The target is bacterial small ribosomal subunit protein bS20, and the binder is a 124-residue nanobody. The site is a helical surface bearing arginines, leucines, glutamines and acidic residues.

Target sequence: MPHNKSCKKRVKTNEVRRQRNAARGSRMRHTLRDSRTMVQGATEALGDEQLGQVQLTAALLDRMHSKGLIHRNKAARLKSRLVRQAAAAGKN

Starting nanobody: QVKLEESGGGSVQTGGSLRLTCAASGRTDDIAIMGWFRQAPGKEREFVSGILGDGDPLGYADSVKGRFTISRDNAKNTVDLQMNSLKPEDTAIYYCAAFQSVRRTSKGSLIAYWGQGTQVTVSS

Here is the predicted structure of the unmutated complex.
């Protein structure tokens, strides 16, 4: 007895999951942009708190890759650029 | 403005467990990420674990994977860090952090808030 209830539940559950994943992806992309803006705008060497945010941003990139939101090569490139930007903060 | 208060720190022996809690108060809307960081004496502050606003764990530092679990209770505006199988190397001040999205400007639209920290000491 799968029945119409089971089929209706499965269709509705798939649509809810798809919408949730899209909203999560959008929030993750916005959070990534905001975190990179902090690093790119730094005019002094980053302190412990700001370096923690850099580490968090790297973890976010890894999570986005694991969820299929970005490709492996893009995640690696963005992490590398972020680390270089953080290391360069305050040197000019 | 967001205020963070950590609790649950203390002293335990190797192999023990502790549960840290971070309570957020104030204007807690639009907190995109909460997380735990730690700083041992003479070392830089390091990321331990983070959690997204929907309760999805962001990740764990390699040194704590399989031992620590982060969780979030949006009704209470708290984030917990369950720490199992503690080692002396886990000894540090643990800081809660919250990262709040604000209206965008030309500079930084993510504001970071930090707690005062709670000491965790793991003896041999």
């Amino acid at each position: 007895m799968p029945h119409n209830k089971s089929c209706k539940k499965r269709v509705k559950t798939n649509e809810v999951r798809r919408q949730r994943n899209a909203a999560r992806g959008s929030r993750m992309r916005h959070t990534l942009r905001d975190s990179r803006t902090m690093v790119q705008g730094a005019t002094e060497a980053l302190g412990d708190e700001q370096l923690g945010q850099v580490q968090l941003t790297a973890a976010l990139l890894d999570r986005m890759h694991s969820k299929g939101l970005i490709h492996r090569n893009k995640a690696a490139r963005l992490k590398s650029r972020l680390v270089r930007q953080a290391a360069a903060a305050g040197k000019n | 403005q967001v205020k963070l208060e950590e609790s649950g720190g203390g002293s335990v022996q190797t192999g023990g467990s502790l549960r840290l809690t971070c309570a957020a108060s104030g204007r807690t809307d639009d907190i995109a990420i909460m997380g735990w960081f730690r700083q041992a004496p003479g070392k830089e502050r390091e990321f331990v674990s983070g959690i997204l606003g929907d309760g999805d764990p962001l990740g764990y530092a390699d040194s704590v994977k399989g031992r620590f679990t982060i969780s979030r209770d949006n009704a209470k505006n708290t984030v917990d860090l369950q720490m199992n199988s503690l080692k002396p190397e886990d000894t540090a001040i643990y800081y809660c952090a919250a990262f709040q999205s604000v209206r965008r400007t030309s500079k930084g639209s993510l504001i970071a808030y930090w707690g005062q920290g709670t000491q965790v000491t793991v003896s041999s």

All structures and binding effects here are computed predictions, not experimental results. Numbering runs sequentially along each chain and follows no antibody scheme. Each round makes substitutions in the template, the best design so far, and is judged against it.

## Round 1

What does I to V at position 33, in CDR1, do?

Predicted affinity falls. The isoleucine rests against target T31 and L56, and valine, one carbon smaller, may fill that space less well. The variant's pose is too uncertain to confirm this.

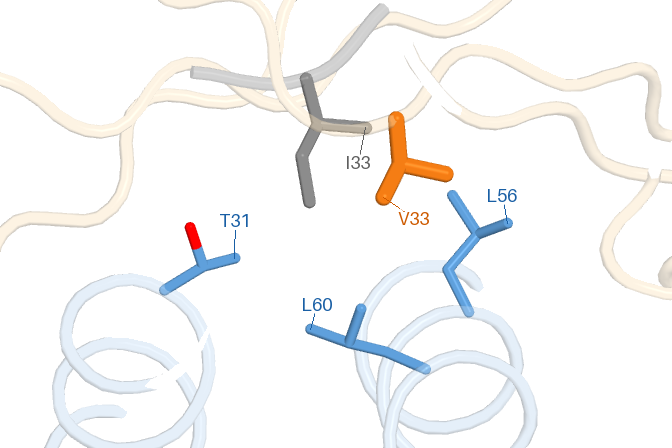
I to V at position 33, with the old side chain gray, the new one orange, and target T31, L56 and L60 blue. Dashes in these pictures mark polar contacts in a single prediction; the description keeps to bonds found in a majority of the models.

## Round 2

How does L to Y at position 58, in CDR2, fare?

The variant is predicted to bind far more weakly. The leucine nestles against target L56, L60 and R63. A bulky, polar-tipped ring may fit poorly there, though no reliable pose emerges.

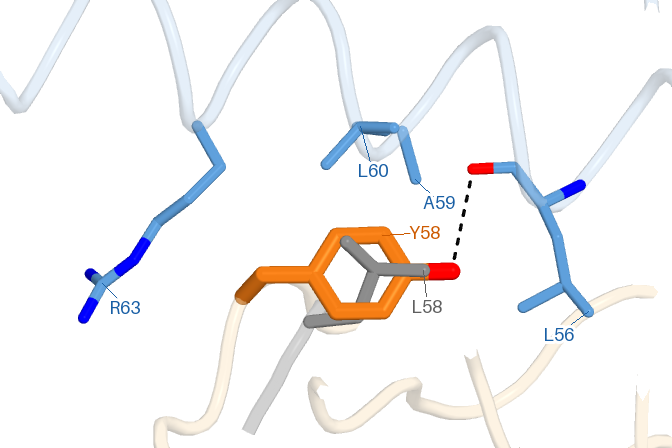
L to Y at position 58, with target L56, A59, L60 and R63.

## Round 3

What follows from I to T at position 33?

Predicted affinity falls sharply, and the binder cannot be placed confidently. Threonine is about valine's size but polar, so its larger penalty suggests that the spot beside target T31 and L56 prefers hydrocarbon.

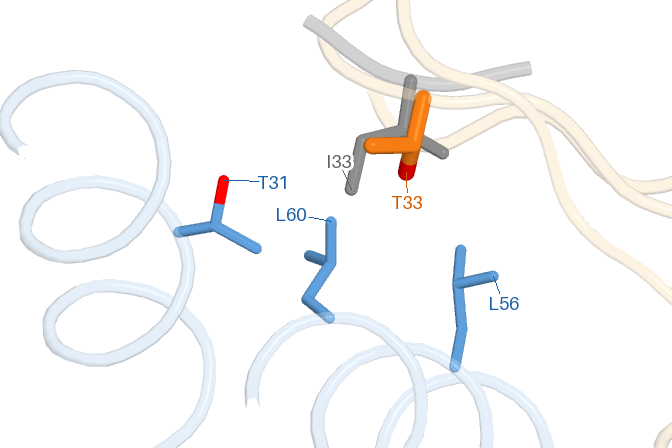
I to T at position 33, with target T31, L56 and L60.

## Round 4

What about I to F at position 33 with L to G at position 110, in CDR3?

The pair is computed to be unfavorable, with an uncertain pose. Phenylalanine may crowd target T31 and L56, while glycine removes the side chain that lies against target D34 and S35. Either could be responsible.

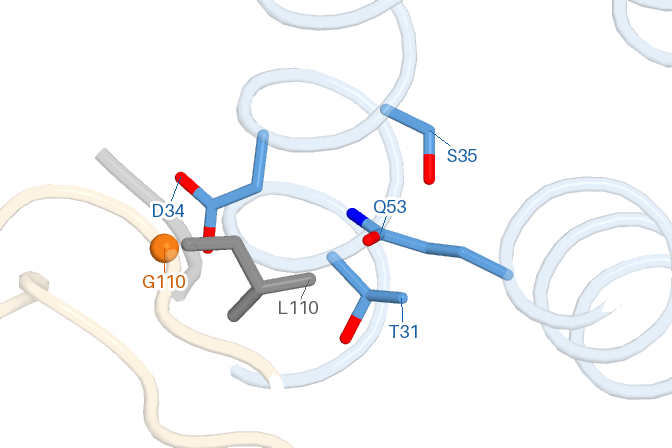
L to G at position 110, with target T31, D34, S35 and Q53.

## Round 5

How do D to S at position 54 and R to Y at position 104 affect the design?

It is predicted to bind more weakly. Neutral serine cannot replace the CDR2 aspartate's salt bridges to target R24 and R27, whereas binder R104 in CDR3 has no stable contact to lose. This points to position 54, but the substitutions are not separated and the new pose is unreliable.

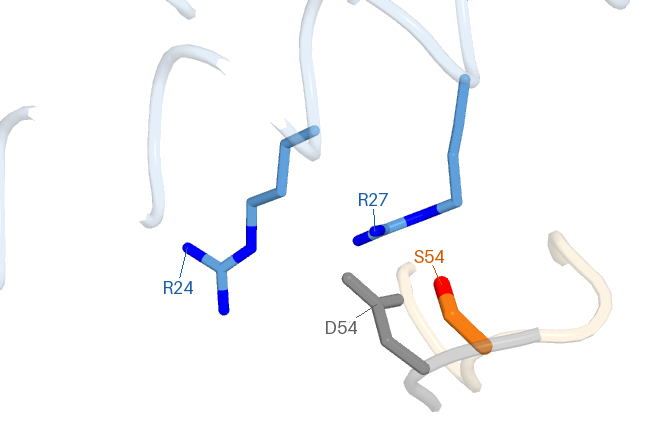
D to S at position 54, with target R24 and R27.

## Round 6

What comes of L to F at position 52, in CDR2, with S to R at position 101, in CDR3?

Predicted affinity rises, and both enter the template. The leucine touches target M28, while the phenylalanine lies against target R27 and L60, where its broad face may suit their hydrocarbon portions. The serine grazes target D34, and the arginine finds no lasting partner in this model.

Binder D56 trades salt bridges to target R63 and K67 for one to R27, and binder F37 leaves target L56. Neither substitution can be credited alone.

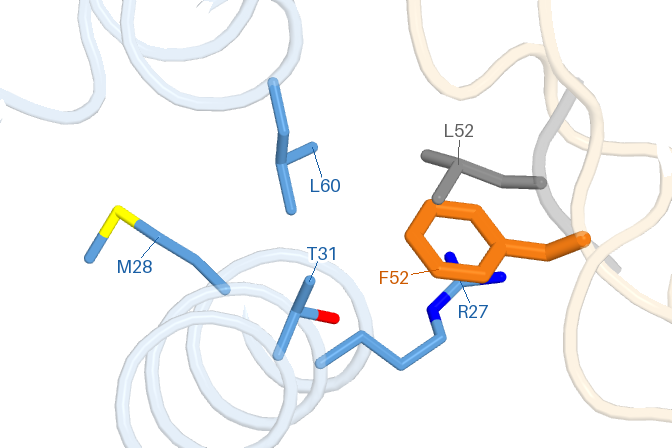
L to F at position 52, with target R27, M28, T31 and L60.

## Round 7

What happens with D to Y at position 56, in CDR2, and A to H at position 112, in CDR3?

The combination is computed to be strongly unfavorable and yields no dependable pose. The aspartate pairs with target R24 and R27, while the alanine only brushes target E49. Lost charge pairing is a plausible cause, although the larger histidine may contribute.

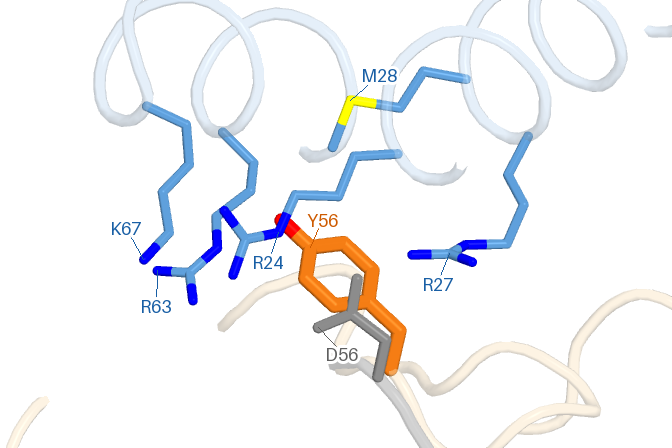
D to Y at position 56, with target R24, R27, M28, R63 and K67.

## Round 8

How does the design respond to P to G at position 57 and G to T at position 59?

Predicted affinity falls steeply. The proline's backbone hydrogen bond to target R63 disappears. Threonine, replacing a glycine that hardly reaches the target, bonds to the backbone of target A59 and touches A59 and L60. Yet binder L58 loses target L56 and L60, suggesting that these substitutions reshape CDR2.

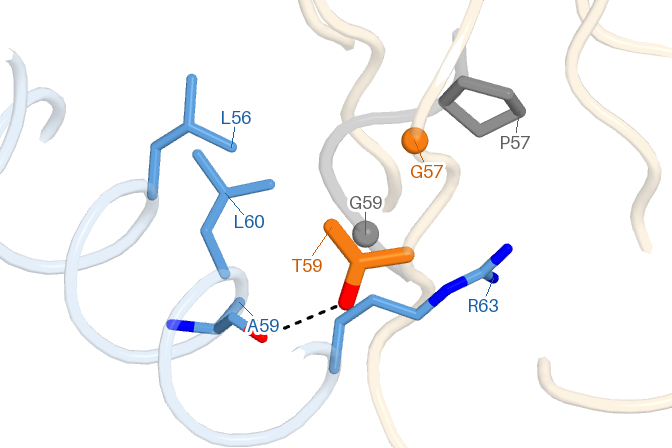
P to G at position 57 and G to T at position 59, with target L56, A59, L60 and R63.

## Round 9

What is the effect of F to Y at position 99, in CDR3?

The variant is predicted to bind more tightly and becomes the template. The ring still lies against target Q53 and L56, and the residue now hydrogen-bonds to the backbone of target E49 and Q53. The added hydroxyl probably explains the gain, which comes despite a lost backbone hydrogen bond between binder R45 and target Q55.

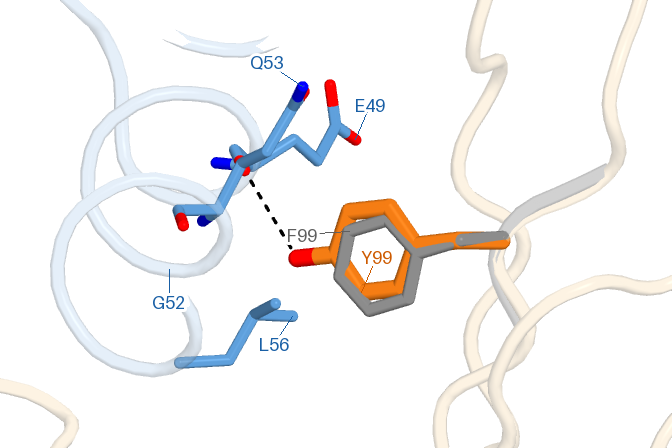
F to Y at position 99, with target E49, G52, Q53 and L56.

## Round 10

How do L to I at position 58 and S to I at position 109, in CDR3, fare together?

They are computed to be unfavorable. Residue 58 keeps target L60 but shifts from L56 to A59, and residue 109 loses its hydrogen bond to target D34. New contacts from binder F37 to target L56 and binder D56 to target R63 apparently do not compensate.

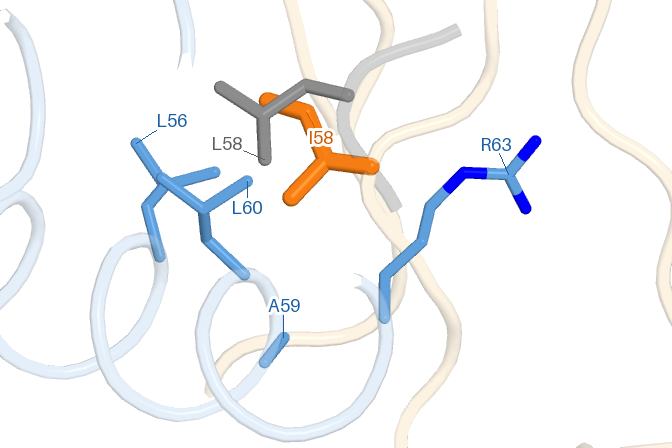
L to I at position 58, with target L56, A59, L60 and R63.

## Round 11

What does L to I at position 58 do alone?

Predicted affinity falls. Isoleucine reaches target L60 but not L56, perhaps because it branches closer to the backbone. Binder R45, F52 and D56 gain contacts, but binder R101 loses the salt bridge to target D34 that it makes in the current template.

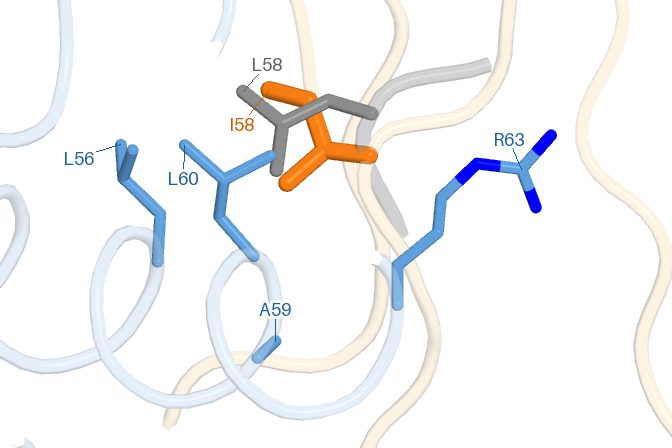
L to I at position 58 alone, with target L56, A59, L60 and R63.

## Round 12

And L to H at position 58?

This design is predicted to bind much more weakly. Histidine retains target L56 and L60 and adds a hydrogen bond to the L56 backbone, so the contacts do not explain the result. Burying a polar ring among leucines may be costly.

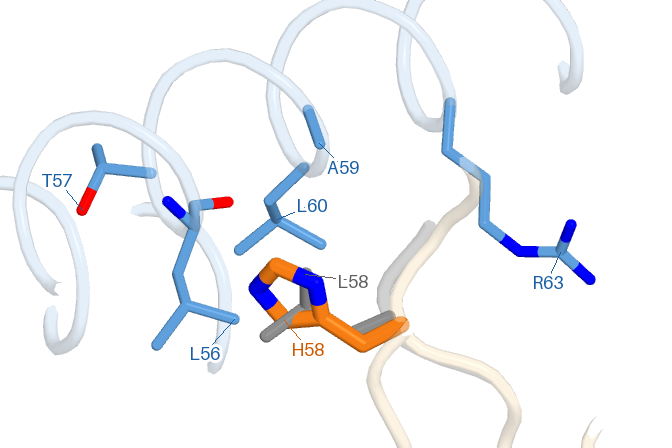
L to H at position 58, with target L56, T57, A59, L60 and R63.

## Round 13

What results from F to Y at position 52 with Y to W at position 99?

The pair is computed to be unfavorable. Both rings keep their packing partners, but tryptophan lacks the tyrosine's hydrogen bonds to target E49 and Q53, a likely cost. Binder L110 also loses touch with target Q53.

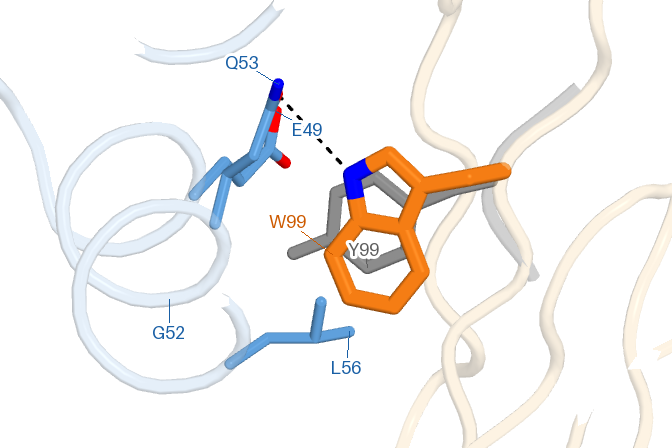
Y to W at position 99, with target E49, G52, Q53 and L56.

## Round 14

What about G to D at position 59 with R to S at position 101?

Predicted affinity falls a long way. Where glycine skims target A59 and R63, aspartate presses against target D62, a like charge. Serine gives up the salt bridge to target D34. Both charge changes could hurt, and contacts also shift elsewhere in CDR2.

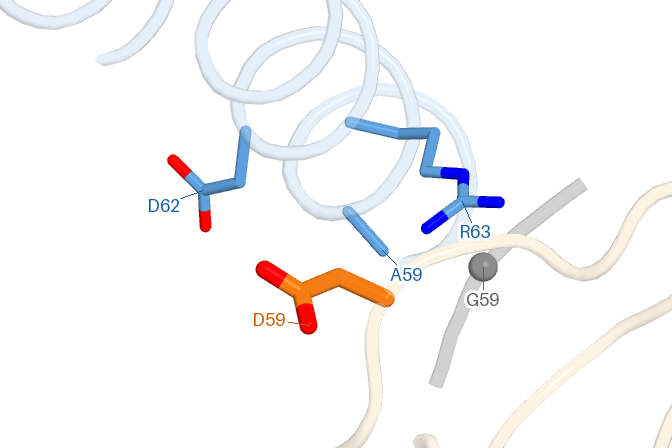
G to D at position 59, with target A59, D62 and R63.

## Round 15

How does S to H at position 106, in CDR3, turn out?

Predicted affinity is about the same, and the template stays. Both side chains merely graze target T37 and G41, consistent with a position at the rim of the interface.

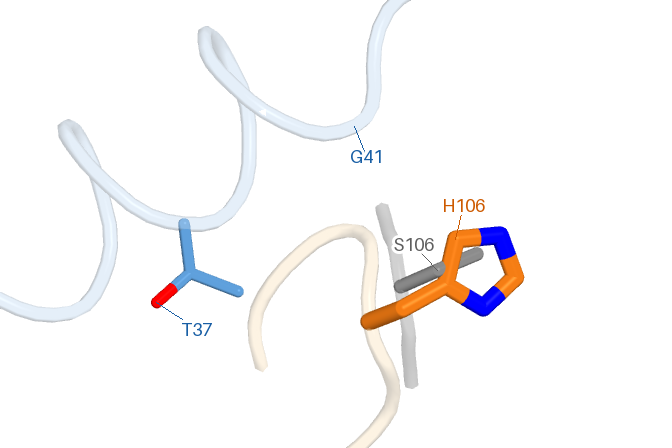
S to H at position 106, with target T37 and G41.

## Round 16

What does R to T at position 104 do?

It is computed to be roughly neutral and is not kept. The arginine sits near target R33, another positive charge, while threonine makes no persistent contact. Any repulsion relieved seems to be small.

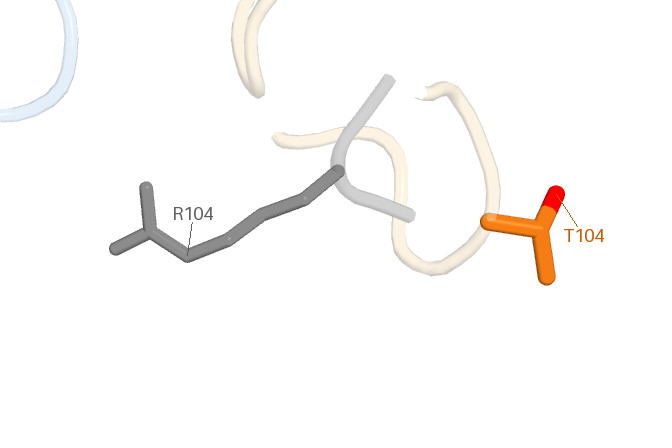
R to T at position 104, with the old binder overlaid on the new pose and no target residue near enough to draw.

## Round 17

What follows from P to F at position 57?

The variant is predicted to bind far more weakly. Phenylalanine reaches target R24, M28, R63 and L69, but the backbone hydrogen bond to R63 is gone. Binder F47 loses its hydrogen bond to target Q55, and binder L58 again leaves target L56 and L60. As in round 8, proline's rigidity may be what positions its neighbor.

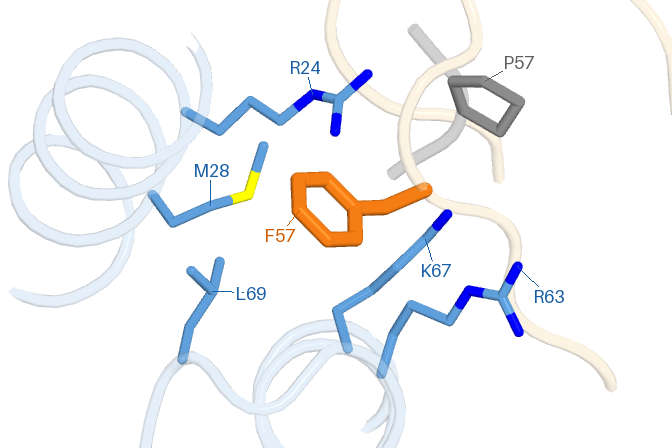
P to F at position 57, with target R24, M28, R63, K67 and L69.

## Round 18

How does F to Y at position 52 fare alone?

Predicted affinity is essentially unchanged, so the template keeps phenylalanine. Tyrosine still lies against target R27 and L60 and adds a hydrogen bond to T31, which may only repay the cost of taking its hydroxyl out of water. This implicates the tryptophan in round 13.

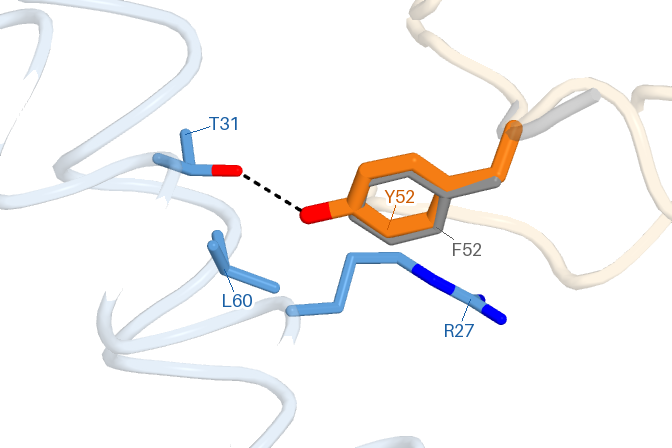
F to Y at position 52, with target R27, T31 and L60.

## The best design

The template from round 9 is the best overall and is predicted to bind far more tightly than the start. It carries L to F at position 52, F to Y at position 99 and S to R at position 101.

Final sequence: QVKLEESGGGSVQTGGSLRLTCAASGRTDDIAIMGWFRQAPGKEREFVSGIFGDGDPLGYADSVKGRFTISRDNAKNTVDLQMNSLKPEDTAIYYCAAYQRVRRTSKGSLIAYWGQGTQVTVSS

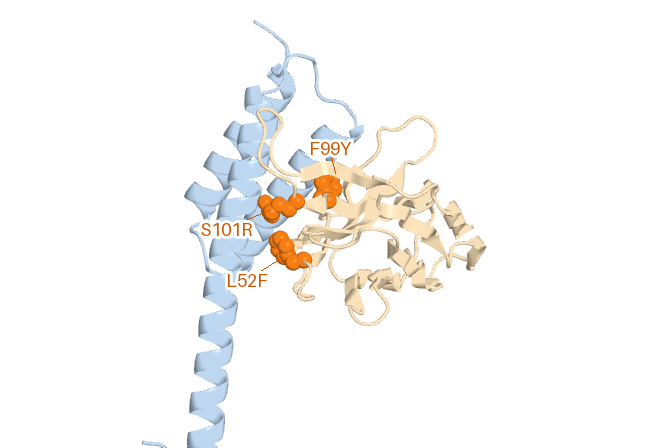
The final complex, with the target pale blue, the binder pale orange and side chains that differ from the start as orange spheres.

## What this target wants

The predictions favor closely fitted nonpolar side chains around target L56 and L60: isoleucine at binder position 33, leucine at 58, and phenylalanine or tyrosine at 52, although the gain from a ring there is seen only alongside binder R101. At 99 they favor tyrosine, which combines packing with hydrogen bonds to the target backbone. Proline at 57 appears to support this core.

Around it, the favored designs match charges. Binder D54 and D56 face target R27, with D56 also reaching target R24, while binder R101 and S109 engage target D34. The evidence for these comes from paired substitutions. Binder positions 104 and 106 tolerate the single substitutions tried.

The predictions argue against smaller or polar residues at 33, rings or altered branching at 58, tryptophan at 99, and probably an acid at 59 beside target D62. They also disfavor replacing the proline at 57, even when that brings new contacts, since each replacement tried comes with binder L58 leaving the target's leucines.